# A minibinder at the surface of RNA 2',3'-cyclic phosphodiesterase

The target is RNA 2',3'-cyclic phosphodiesterase from Bacillales: MQAHYFIGIRMPEQVRPIAEDFQESKDLRKHYKSIPHPEDLHVTLFFIGALDGEKVAALSDSLHSAAQRHAPFVARLDRFDFFGSAAGPRVVYLGFSPSKPLADLQKDVTDAVARSIGAPRKDNRFTPHVTIAKKRKTDEHPGFHPEQLDPSDIAVSSFELFTIHPSRNPKYETVETFKLGG

The starting binder, 73 residues long, is: DDETDPTNEGIYRRQLAAFEALHAAGDAAGLRRLVIRVMNFYQDFDRMEVERELRRARTRDDYFRRAKRLLFN

A model of the two together, with the target as the first chain:
Amino acid sequence: MQAHYFIGIRMPEQVRPIAEDFQESKDLRKHYKSIPHPEDLHVTLFFIGALDGEKVAALSDSLHSAAQRHAPFVARLDRFDFFGSAAGPRVVYLGFSPSKPLADLQKDVTDAVARSIGAPRKDNRFTPHVTIAKKRKTDEHPGFHPEQLDPSDIAVSSFELFTIHPSRNPKYETVETFKLGG
Amino acid sequence: DDETDPTNEGIYRRQLAAFEALHAAGDAAGLRRLVIRVMNFYQDFDRMEVERELRRARTRDDYFRRAKRLLFN
């Protein structure tokens, strides 16, 4: 099986108890098959998927160039929310207040991927989020609603290229870290 | 207008409508592409799981049933 990759920001340890509190209080382990390991908590910037090893070097160069164009910044983690139907939320996540630096970084990362390996995306909606549960077990309504949180300031000074090990837990391995410039 | 509604429910309704159109047309290749696009949209992709799940289908109806699960569960 060909190696699979994505580009993202690994969450610092301060996010782990926030995620765990919601996983417990909303009983997410009862309702969802996939609960990420605390070390796997992240924001995805771009999903690559399968990629030949020969293309990884060109991607790496492009990502280093992109990282140098962005200063470190703070993103504010401020809500519990979900994607999908309210009757059956598909992806349960922790969300962020609007962040131009994060949106700009995501756009540059997308452009860097397209330039280096030719993977343009037609619909490039970006809603930054930290998944804390996904893949519903049942049709039962989980009985939770979106909530605002007291904000947590998340320092962002790097992003990473991850490879995926589906049979492991934690399953995301850092291939390379790209330190922001500025 | 449902076609531009940016809310979770608007997005879900458009994804469901796309699925139903592909189902009615019997378009399995289009359905596979829709599944991948939706998983990329939500950034919760596991392409190996998609490939494994869809390969297990024994009939066209089973293929669509499995794809619906990947799209909406």

The binder's first helix lies against target F82 and the loop around S85. Its central loop, between helices 2 and 3, meets target T44, F47, H129 and K134, while its C-terminal end reaches target R90 and R136.

All structures and binding outcomes here come from computation, not experiment. Each mutant is compared with the template, meaning the best design so far.

## Helix 1 and the C-terminus

Binder E9 rests on target S85 and hydrogen-bonds to the backbone of target A86. With E9Y, the modelled interaction gets weaker, and the binder has no reliable placement. Tyrosine may be a poor substitute for a carboxylate beside this loop.

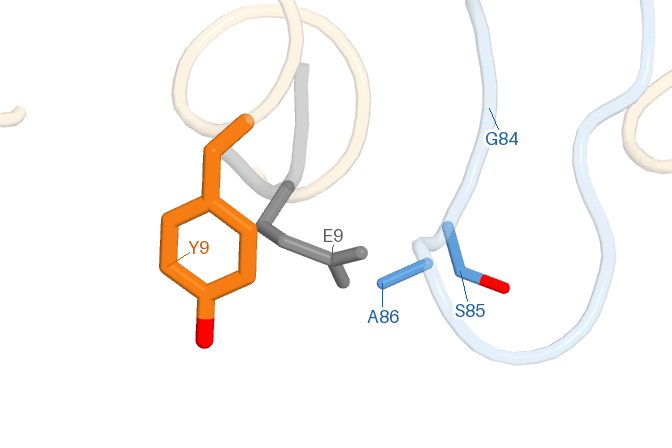
E9Y near target G84, S85 and A86, with the old side chain gray, the new one orange and target residues blue. Dashes in these pictures mark polar contacts in a single prediction; the text follows the consensus of the predictions, so the two can differ.

I11V and Y12F together alter binder I11, which has no stable contact, and Y12, which leans on target S85. Predicted binding is reduced, and the docking is uncertain. Either the lost methyl or the lost hydroxyl could matter.

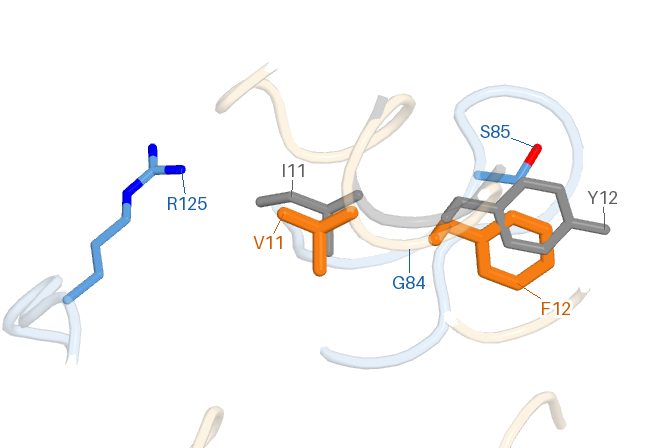
Y12F and I11V beside target G84, S85 and R125.

The pair N8Y and E49T replaces binder N8, hydrogen-bonded to the backbone of target F82, and E49, salt-bridged to target K135. The result is a predicted loss, with no dependable binding geometry. Giving up these polar anchors plausibly hurts, though their shares cannot be separated.

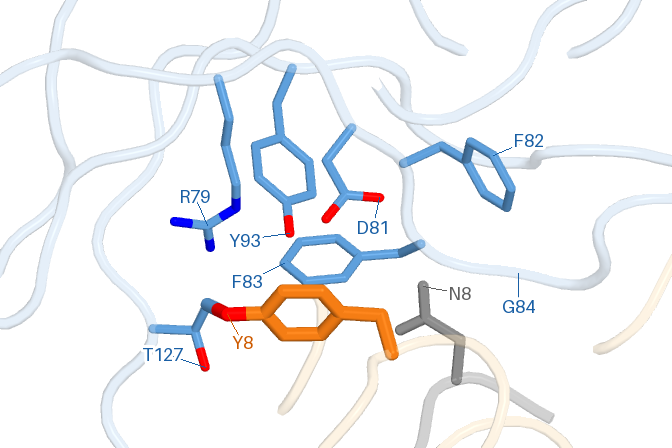
N8Y among target residues including F82, F83 and Y93.

N73F changes the binder's terminal residue, which lies against target R136 and hydrogen-bonds to it through both backbone and side chain. It is predicted to boost binding and enters the template. F73 keeps the backbone bond and spreads across target R136, T138 and D139, while binder F72 gains a backbone bond to R136. The ring's broader packing probably outweighs the lost amide bond.

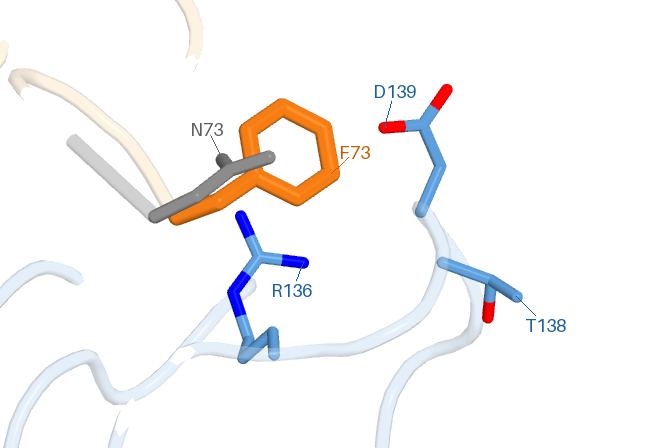
N73F with target R136, T138 and D139.

## The central loop and the flanking helices

E9I comes with F45Y. In this template binder E9 only grazes target S85, while binder F45 sits against target T44 and F47. The modelled interaction gets weaker. I9 finds no lasting partner, and Y45 merely brushes target F47 and K134, so looser packing may contribute.

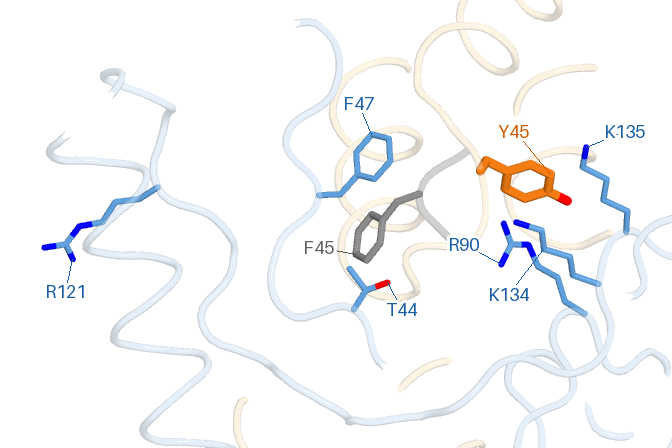
F45Y near target T44, F47 and K134.

V50F and D62E, in binder helices 3 and 4, change residues without regular target contact. Predicted binding falls. Neither replacement engages the target, so the contacts offer no explanation.

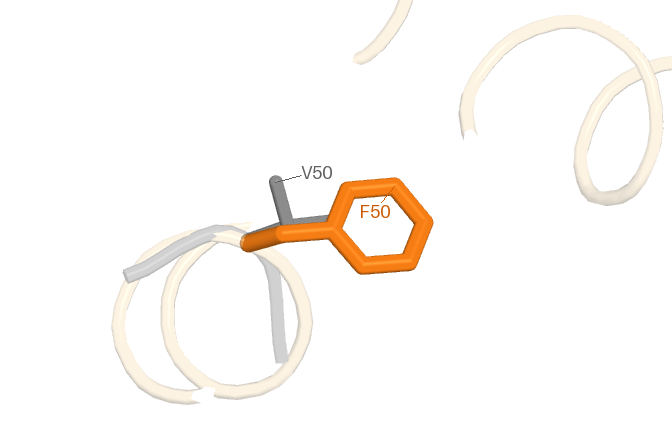
V50F, with no target residue near enough to draw.

F73D puts a carboxylate in place of the binder ring covering target R136, T138 and D139. This is predicted to diminish binding. D73 scarcely reaches R136, and binder D44 loses its salt bridge to target K134. Despite the nearby arginine, this position appears to prefer packing surface to negative charge.

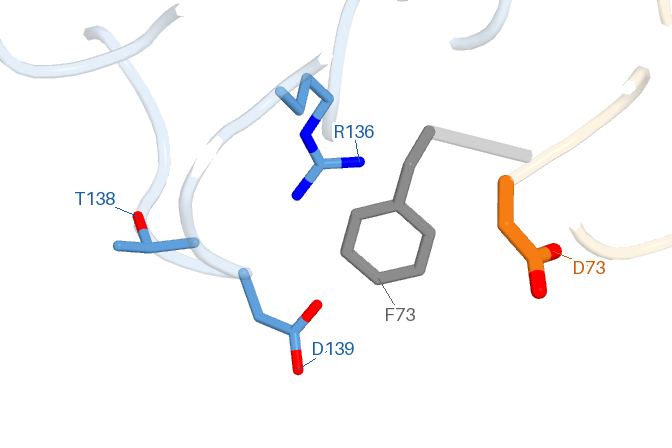
F73D with target R136, T138 and D139.

D44A and F45M alter neighbors in the binder's loop: D44 forms salt bridges with target R90 and K134 and touches V91, and F45 lies on target T44 and F47. A large predicted loss follows, with no trustworthy placement. Removing an acid from between basic residues is a likely cause, but F45M may contribute.

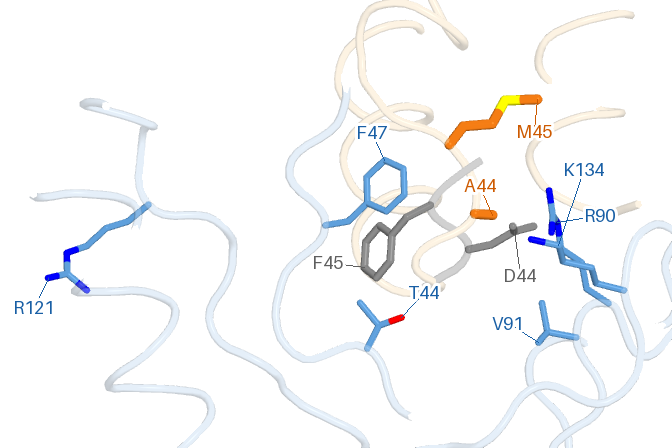
D44A and F45M near target T44, F47, R90, V91 and K134.

P6D and F45D replace binder P6, which has no consistent contact, and the ring resting on target T44 and F47. The modelled interaction gets much stronger, and both mutations join the template. D45 forms salt bridges with target K134 and K171, and packs against and hydrogen-bonds to target Y172. The backbone of D6 bonds to target R125, and binder N8 gains a bond to target Y93. An acid seems well matched to these lysines, although neither mutation is tested alone.

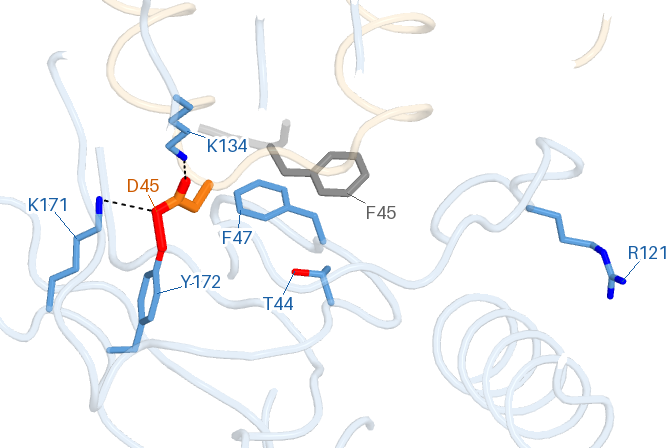
F45D near target F47, K134, K171 and Y172.

G10A and L70I change binder G10, which lacks a steady partner, and L70, which just skims target R90. Predicted binding is improved, and the template takes both. A10 still has no partner, but the backbone of I70 bonds to R90. Binder F41 now packs on target F83, and Y42 on target R90 and V91, while E9 lets go of the S85 loop. Alanine may steady helix 1, or isoleucine may reseat helix 4.

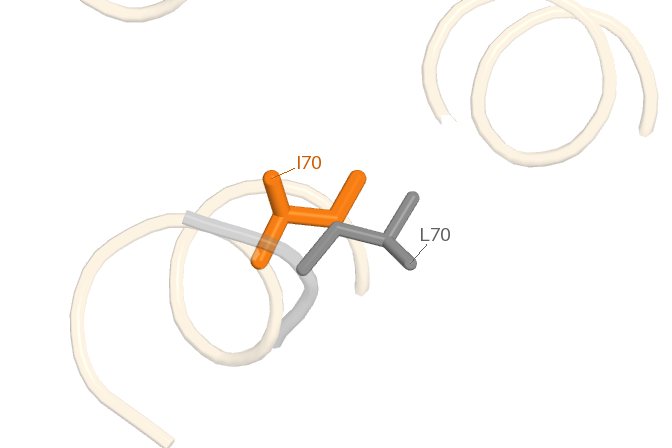
L70I, with no target residue within drawing range.

## Around binder positions 40 to 47

Binder Q43 hydrogen-bonds to the backbone of target T44 and packs against T44 and H129, whereas binder R56 has no stable contact. Combining Q43G with R56K is predicted to diminish binding sharply. G43 has only a backbone bond to T44, K56 engages nothing, and binder D45 loses target K171. Glycine probably leaves a gap and loosens the loop.

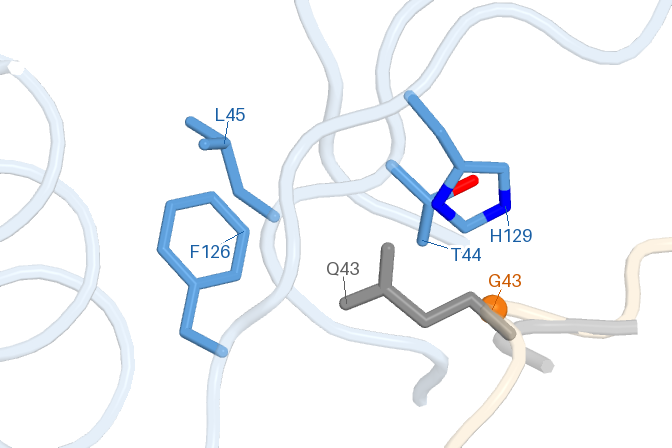
Q43G beside target T44, L45, F126 and H129.

Next Q43G is paired with R47Y, changing both that glutamine and binder R47, which lies on target F47. Predicted binding is greatly reduced. G43 hardly meets target T44, while Y47 packs on target F47 and G49. Binder F73 also loses its backbone bond to target R136, suggesting a wider shift that either mutation could cause.

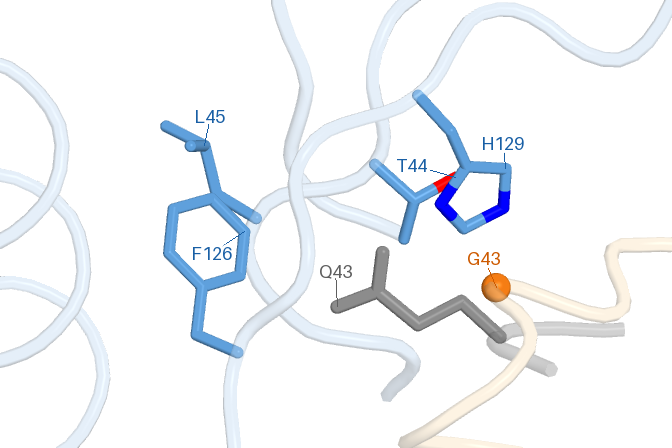
Q43G, from the mutant with R47Y, near target T44 and H129.

N40S shortens a residue in binder helix 2 that only lightly touches target N124. The modelled interaction gets much weaker. S40 has no lasting contact, and binder N8 loses its bond to target Y93. So faint a contact hardly explains the drop, and asparagine may instead help shape the approach to the central loop.

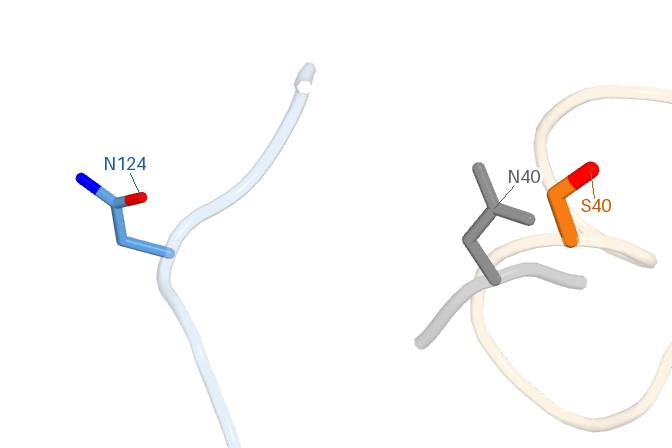
N40S beside target N124.

A28E accompanies Q43G, changing binder A28, which has no regular contact, and the glutamine against target T44 and H129. The outcome is a predicted loss. E28 finds no partner, and G43 only grazes T44 and H129. Every mutant with Q43G fares worse, which implicates the missing side chain without isolating it.

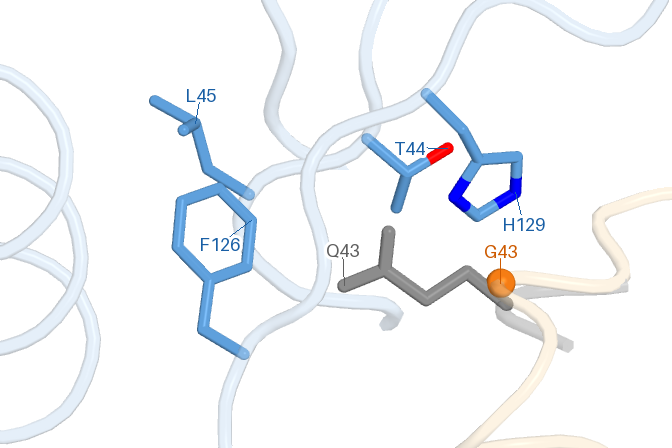
Q43G, from the mutant with A28E, near target T44 and H129.

## The helical scaffold and its edge

V35I and I36E alter helix 2 residues that make no steady contact with the target. Predicted binding drops steeply. Both positions remain out of contact, and the drop comes despite a new salt bridge from binder D6 to target R125. A charge in place of isoleucine may disturb the binder's own packing.

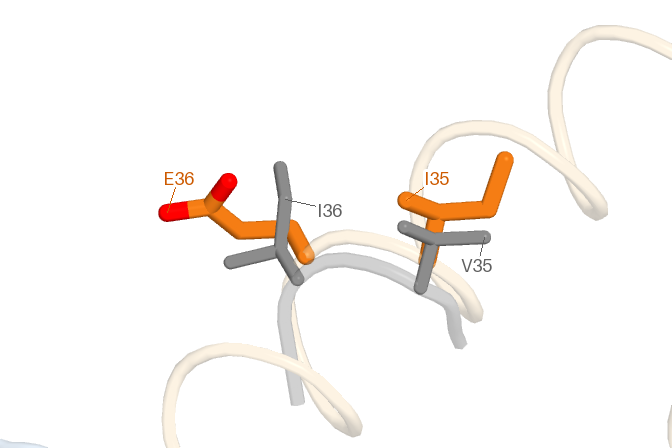
I36E and V35I, with no target residue close enough to show.

V50F now appears alone, at a binder position still without a target partner. The modelled interaction weakens. F50 gains no contact, while binder I11, F41 and Y42 lose packing on target R125, F83 and R90, respectively. The bulkier ring may nudge the helices out of position.

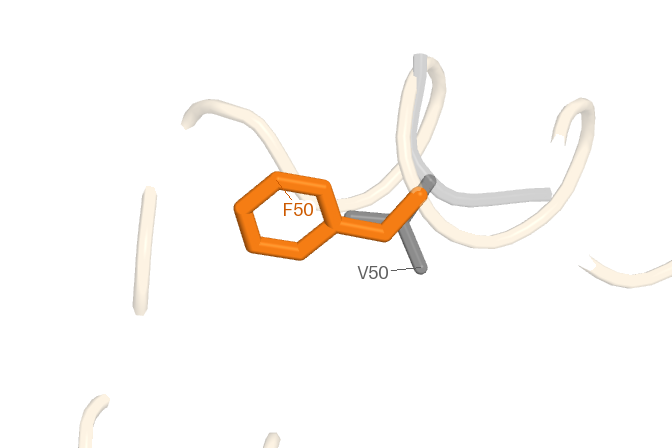
V50F alone, with no target residue near enough to draw.

F19L and Y63L replace aromatics in binder helices 1 and 4, neither in steady contact with the target. This brings a large predicted loss. The leucines also stay off the interface, but binder N8 loses target F83 and Y93, and I11 loses target R125. The rings may brace helix 1 from within the binder.

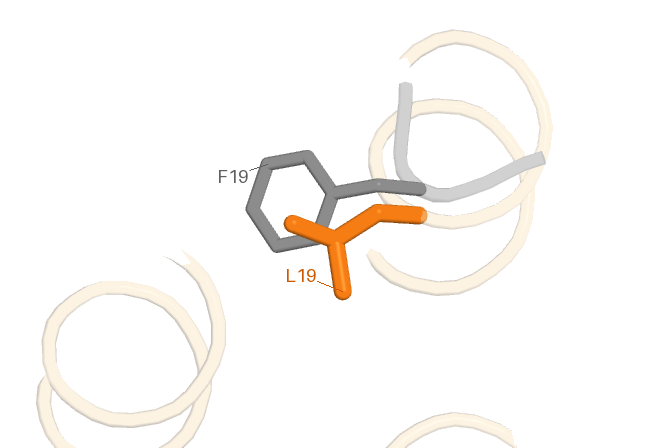
F19L, with no target residue in drawing range.

R47Y by itself replaces the binder arginine lying on target F47. It is predicted to diminish binding greatly. Y47 still packs on that ring, yet binder N8 and I11 lose contacts with target F83, Y93 and R125. Arginine's charge or flexibility may suit this spot better, and R47Y could account for much of the earlier loss with Q43G.

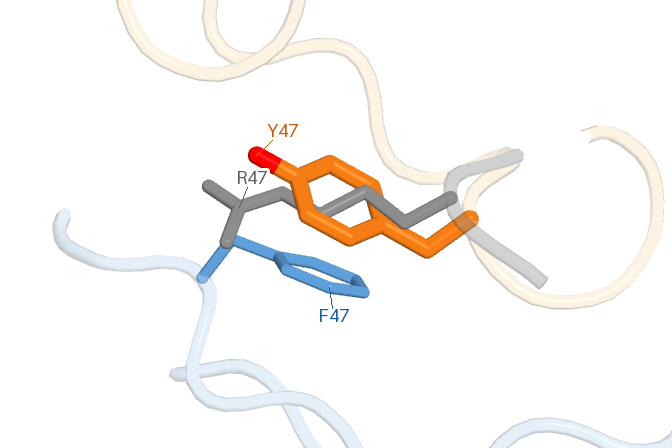
R47Y against target F47.

## The interface as a whole

The best design carries P6D, G10A, F45D, L70I and N73F. Its predicted binding is far better than the starting binder's, and its interface is modelled with confidence.

Its sequence is: DDETDDTNEAIYRRQLAAFEALHAAGDAAGLRRLVIRVMNFYQDDDRMEVERELRRARTRDDYFRRAKRILFF

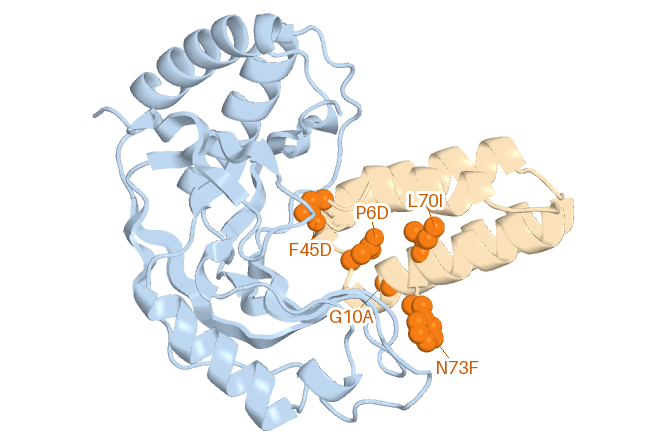
The whole final complex, with the target pale blue, the binder pale orange and side chains that differ from the start as orange spheres.

The predictions favor an acidic central loop facing the target's basic residues. Binder D44 pairs with target R90 and K134, D45 with K134 and K171, and D46 with K134 and K135, while nearby E49 also reaches K135. On either side, they favor keeping binder glutamine 43 against target T44 and H129, and arginine 47 on target F47.

Packing completes the modelled interface. Binder F41 and Y42 cover target F83, I11 meets target R125, Y12 lies along target G84 and S85, and an aromatic at binder 73 spans target R136 to D139. The small polar N8 bonds to target F82 and Y93, and the backbone of I70 to target R90.

The predictions argue against aspartate at binder 73, tyrosine at 9 or 47, serine at 40 and phenylalanine at 50. Paired mutations also caution against glycine at 43, losing the acid at 44, and disturbing scaffold residues such as F19, I36 and Y63, even though these last three make no steady contact with the target.